User: The target is a tetratricopeptide repeat protein from Porphyromonas.

Target sequence: DQAEEYYKRALEAEPKDANTLGNYANFLCDIHHDYDQAEAYYKRALEAEPNHANNLGNYAHFLITCRGDLKRADSLIRQAFENTAENERTKPLLAGLWFYRYAHYYEEWGAEAEKELAALLNAGAKSIGWNLAPDIELARKNRHPHIEQVEAFAKALTEKA

Starting minibinder: GLPFDLDEMASKSGNGLLQNVVENWPTKSLELVRYAIIIFFLELFDPAGISADEVVEKLEEAKSKEELLEVLEKYYLEFESR

Model: All structures and binding outcomes here come from computational prediction, and none is measured in an experiment.

User: The first step is K12R + K28L. The binder's Lys12 grazes target Ile128, and its loop residue Lys28 forms a salt bridge with target Asp17. What happens?

Model: The modelled interaction is about the same. Arg12 brushes target Lys126, Ser127 and Ile128, while Leu28 makes no lasting contact. Elsewhere, binder Leu17 gains contact with target Asn19 and Thr20, and binder Ser29 loses its hydrogen bond to target Glu14. Gains and losses may cancel. The start remains the parent sequence, the best design so far.

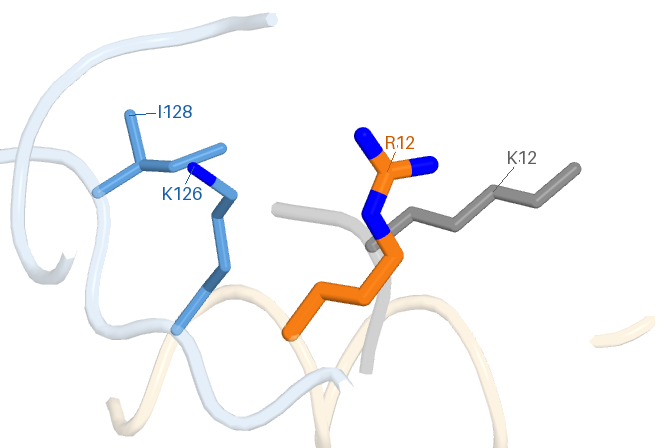
K12R near target Lys126 and Ile128, with the old side chain in gray, the new one in orange and target residues in blue. Throughout, dashed lines are the polar contacts of just the one model drawn; the text follows the consensus of the predictions, so the two can differ.

User: What about G16P? Gly16, in the binder's second helix, has no consistent contact with the target.

Model: This substitution is predicted to boost binding, and it enters the parent sequence. Pro16 lightly touches target Asn23 and Trp130. Replacing a flexible glycine may steady the backbone, and the ring offers a little nonpolar surface.

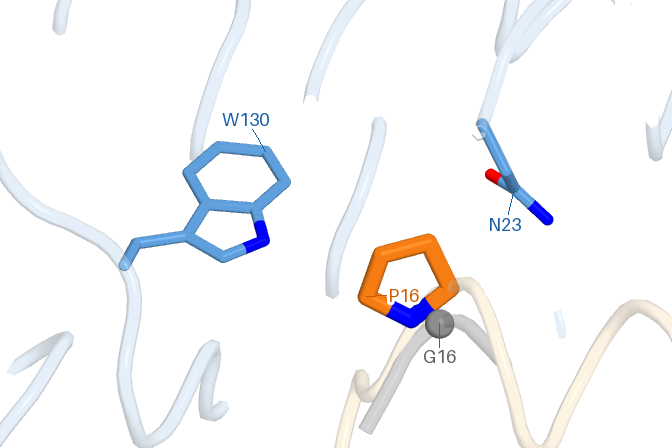
G16P with target Asn23 and Trp130.

User: And S51D, at a binder loop serine that makes no regular target contact?

Model: The modelled interface holds level, so the parent sequence stays. Asp51 is also away from the target, which probably explains the indifference. A backbone hydrogen bond between binder Ser13 and target Ile128 disappears at no evident cost.

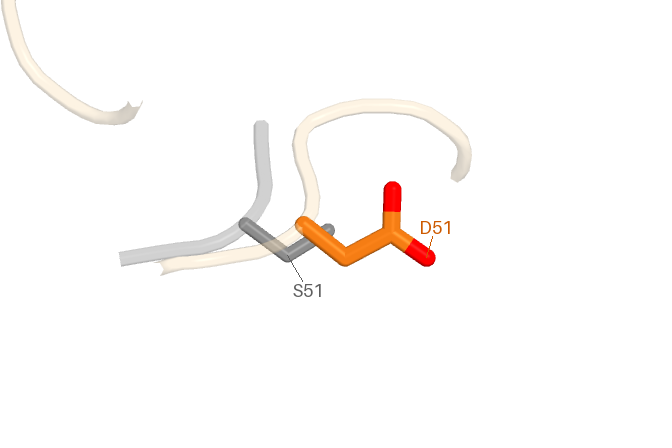
S51D, with no target residue close enough to be drawn.

User: In the parent sequence, Lys28 forms salt bridges with target Glu14 and Asp17. How does K28P fare?

Model: The modelled interaction gets much weaker, and Lys28 stays. Proline loses both bridges, binder Leu32 leaves target Ala10, and the Ser13 backbone bond goes. Since leucine was tolerated here, though alongside K12R and before G16P, lost charge may be only part of the reason. Proline could also distort the loop.

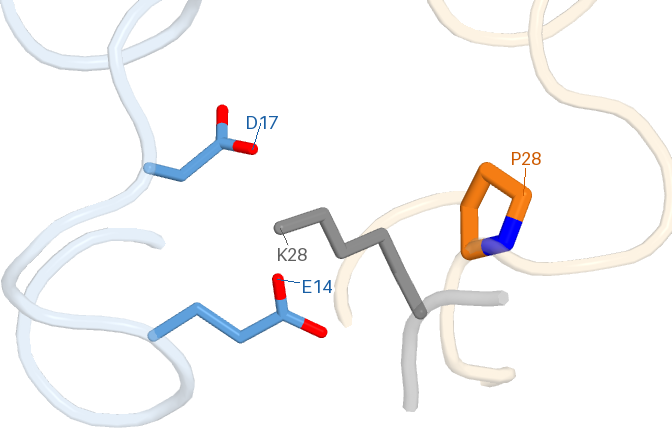
K28P with target Glu14 and Asp17.

User: Next is N20Y + E23R. The binder's Asn20 and Glu23 both hydrogen-bond to target Asn19, and Asn20 also rests against it.

Model: The pair is predicted to diminish binding and is dropped. Tyr20 still leans on Asn19 but hydrogen-bonds to target Asp17. Arg23 lies against target Arg89, and binder Leu17 loses contact with target Asn23. Repulsion between the arginines is plausible, as is a cost from losing the bonds to Asn19, but neither substitution is tested alone.

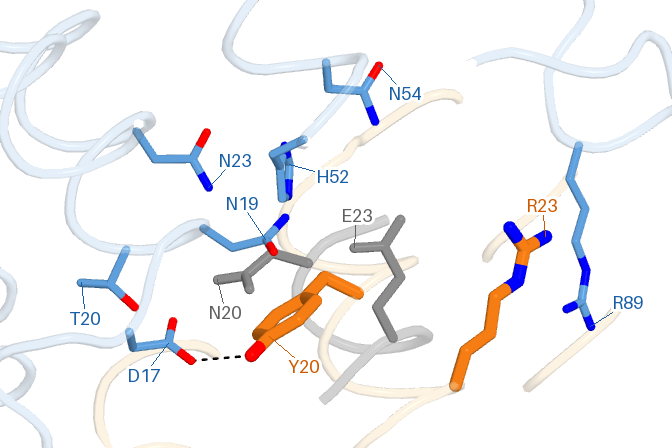
N20Y + E23R with target residues including Asp17, Asn19 and Arg89.

User: What does K28S do to the binder lysine that pairs with target Glu14 and Asp17?

Model: The modelled interface deteriorates sharply, so lysine is retained. Ser28 has no stable target contact, and the Ser13 backbone bond is lost again. Serine lacks proline's rigidity yet also fares badly. With the leucine result, this suggests that side-chain size may matter alongside charge, though the contacts leave that unsettled.

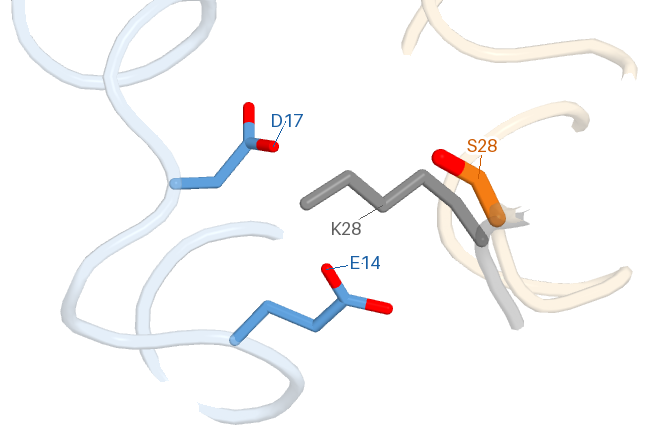
K28S with target Glu14 and Asp17.

User: Leu42, in the binder's third helix, nestles against target Gln2, Ala3 and Tyr6. What follows from L42D?

Model: Predicted binding falls steeply, and the substitution is discarded. Of those partners, Asp42 keeps only Tyr6. Binder Tyr35 gains a hydrogen bond to target Arg9, but binder Glu60 loses its bond to Tyr6. A short, charged side chain is probably a poor cover for this largely nonpolar patch.

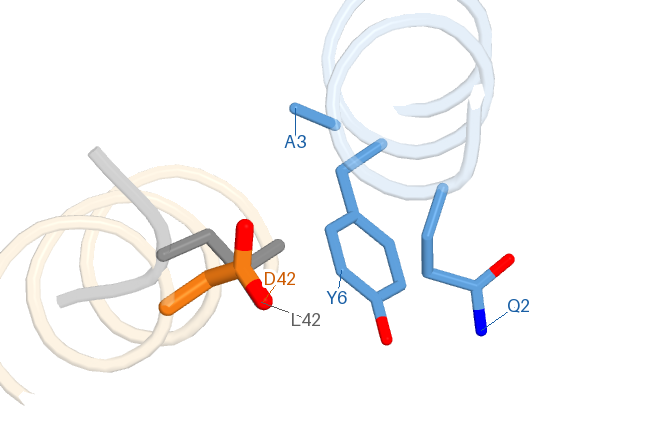
L42D with target Gln2, Ala3 and Tyr6.

User: How about K12H? In the current parent sequence, Lys12 only skims target Lys126.

Model: Predicted binding is essentially unchanged, and Lys12 stays. His12 makes the same glancing contact, so this position in the binder's first helix seems to contribute little.

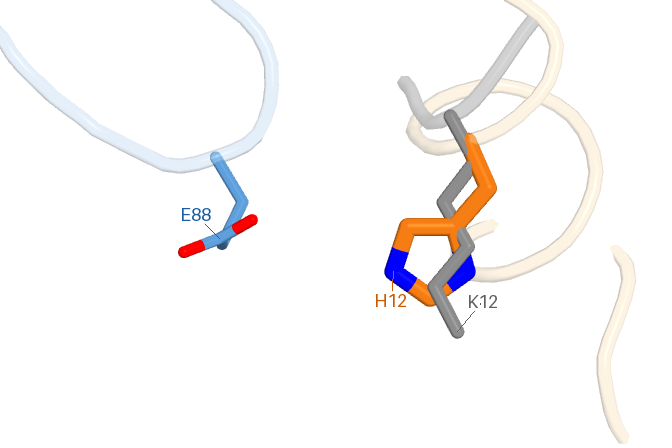
K12H with target Glu88.

User: And P16L, where the binder's proline just reaches target Asn23 and Trp130?

Model: The modelled interaction is comparable, so proline remains. Leu16 sits more fully against Trp130. The earlier gain therefore seems not to require proline specifically: both residues are less flexible than glycine and offer nonpolar surface to the tryptophan.

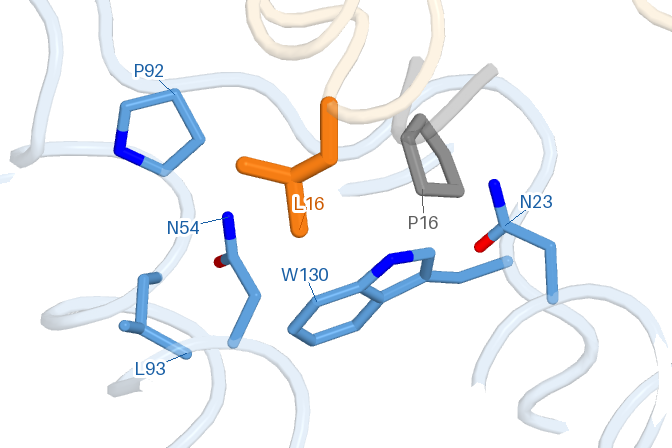
P16L with target residues including Asn23 and Trp130.

User: Ile39, in the binder's third helix, lies against target Tyr6 and Tyr7. What comes of I39F?

Model: The modelled interface deteriorates severely, and Ile39 is kept. The binder can no longer be placed reliably on the target, so no new contacts can be described. The larger ring may not fit beside the two tyrosines, but that is only an inference.

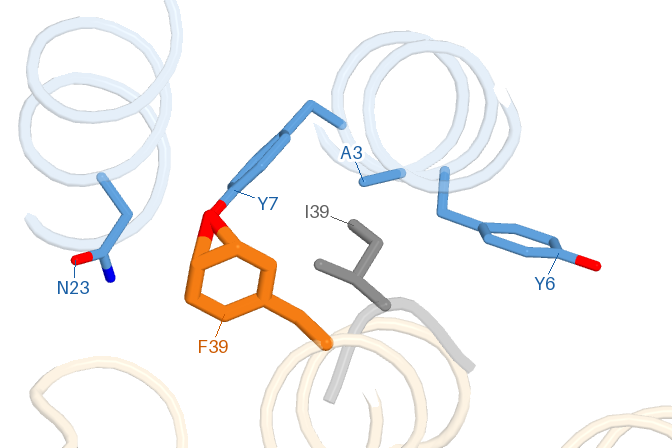
I39F with target Ala3, Tyr6, Tyr7 and Asn23.

User: What about L17S? The binder's Leu17 rests against target Asn23.

Model: It makes little difference to predicted binding and is not adopted. Ser17 grazes target Tyr7 and Asn23, while binder Lys28 gains a hydrogen bond to target Asn19. Leucine's bulk appears dispensable beside these polar groups.

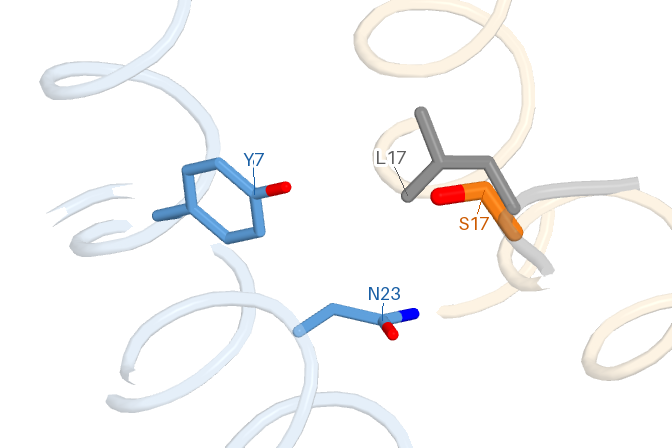
L17S with target Tyr7 and Asn23.

User: Leu32, in the binder's third helix, contacts target Ala10, Glu14 and Asp17. How does L32R turn out?

Model: It is predicted to diminish binding greatly, so Leu32 stays. Arg32 forms salt bridges with Glu14 and Asp17 and a hydrogen bond to target Thr20, but loses Ala10. Those polar gains apparently cannot replace nonpolar packing, perhaps because burying a charged group is costly.

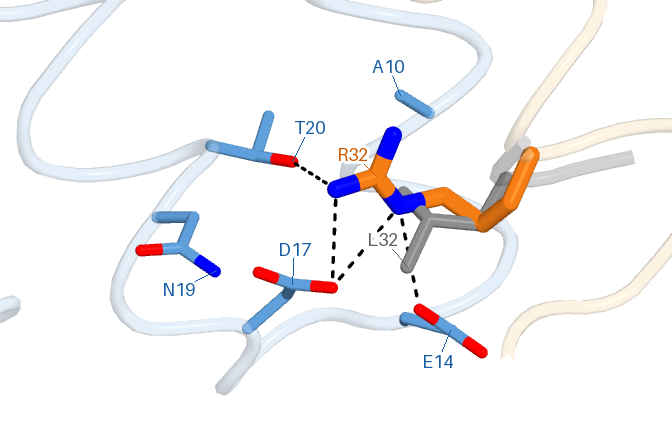
L32R with target Ala10, Glu14, Asp17, Asn19 and Thr20.

User: Now K12M + L42E. The binder's Lys12 brushes target Lys126, and its Leu42 covers target Gln2, Ala3 and Tyr6.

Model: The modelled interaction gets far weaker, and neither substitution is kept. Met12 still brushes Lys126. Glu42 touches Gln2 and Ala3 but loses Tyr6 and brings its negative charge near target Asp1. L42E is the likelier cause, given the L42D result and the tolerance at position 12, although this step does not isolate it.

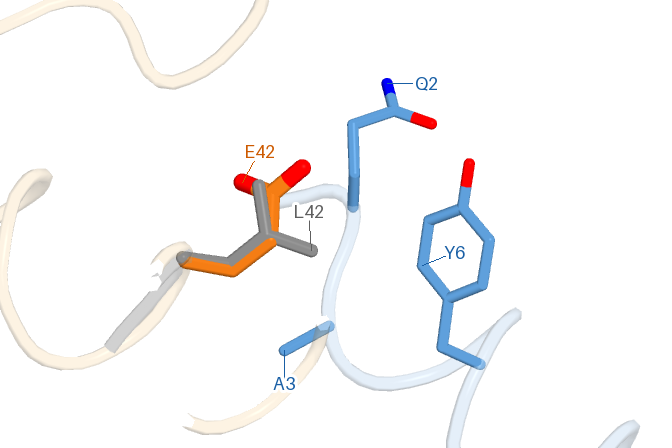
L42E with target Gln2, Ala3 and Tyr6.

User: What does L17H do at the binder leucine beside target Asn23?

Model: The modelled interface neither improves nor deteriorates appreciably, leaving the parent sequence as it is. His17 contacts Asn23 and target Tyr7, and hydrogen-bonds to the tyrosine. As with serine, the position seems permissive, and the extra bond brings no clear benefit.

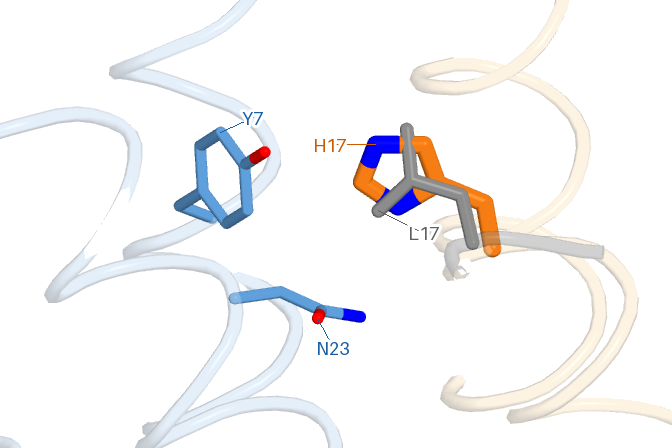
L17H with target Tyr7 and Asn23.

User: And S11I + L32M? The binder's Ser11 touches target Arg89, while its Leu32 meets target Ala10, Glu14 and Asp17.

Model: The modelled interface improves, and both substitutions join the parent sequence. Ile11 lies against target Glu88 as well as Arg89, and Met32 keeps all three of leucine's partners. Isoleucine may cover more of those side chains' nonpolar stems, and flexible methionine may fit better while staying uncharged. Either or both could account for the gain.

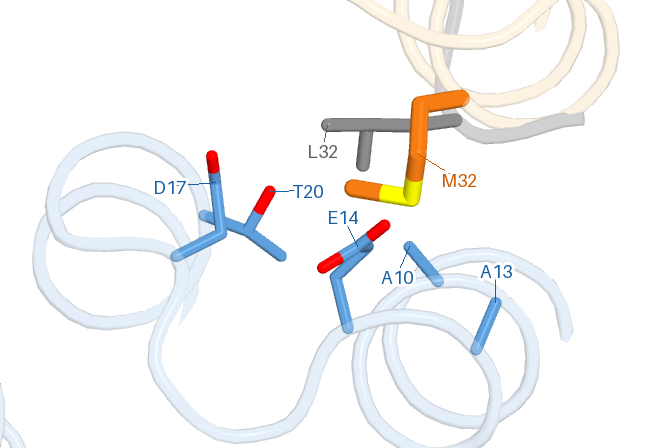
L32M with target Ala10, Ala13, Glu14, Asp17 and Thr20.

User: Which design is best overall?

Model: The one carrying S11I + G16P + L32M. It is predicted to bind much more strongly than the start, with a confidently modelled interface.

Final sequence: GLPFDLDEMAIKSGNPLLQNVVENWPTKSLEMVRYAIIIFFLELFDPAGISADEVVEKLEEAKSKEELLEVLEKYYLEFESR

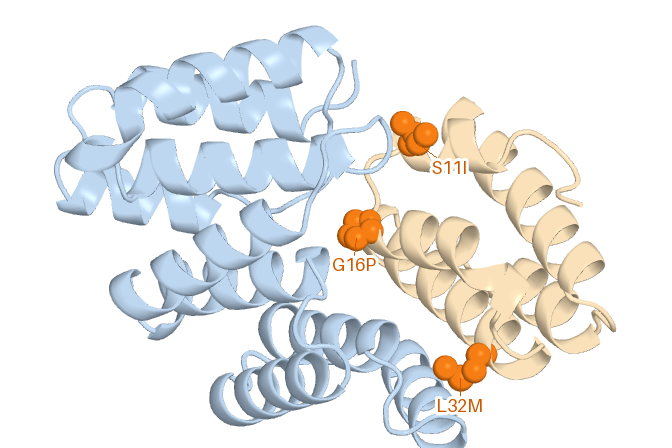
The whole final complex, with the target in pale blue, the binder in pale orange and side chains that differ from the start as orange spheres.

User: What does this target want from a binder?

Model: The predictions favor a nonpolar face on the binder's third helix, laid along the target's first helix. That means methionine or leucine at 32 against target Ala10, isoleucine at 39 against Tyr6 and Tyr7, and leucine at 42 against Gln2, Ala3 and Tyr6. Binder Tyr35 and Ile38 complete this face, though neither is varied.

Around it, the predictions favor keeping binder Lys28 near target Asp17, and proline or leucine over glycine at 16. Isoleucine at 11 looks suitable, but is tested only with Met32. The best design also pairs binder Asp7, Glu60 and Glu80 with target Arg89, Arg9 and Lys160, respectively, and binder Asn20 and Glu43 hydrogen-bond to target Asn19 and Tyr7. Binder positions 12, 17 and 51 tolerate the replacements tried.

The predictions disfavor arginine at 32, acidic residues at 42, phenylalanine at 39, proline or serine at 28, and Tyr20 combined with Arg23. Above all, they favor preserving close nonpolar packing over trading it for extra salt bridges.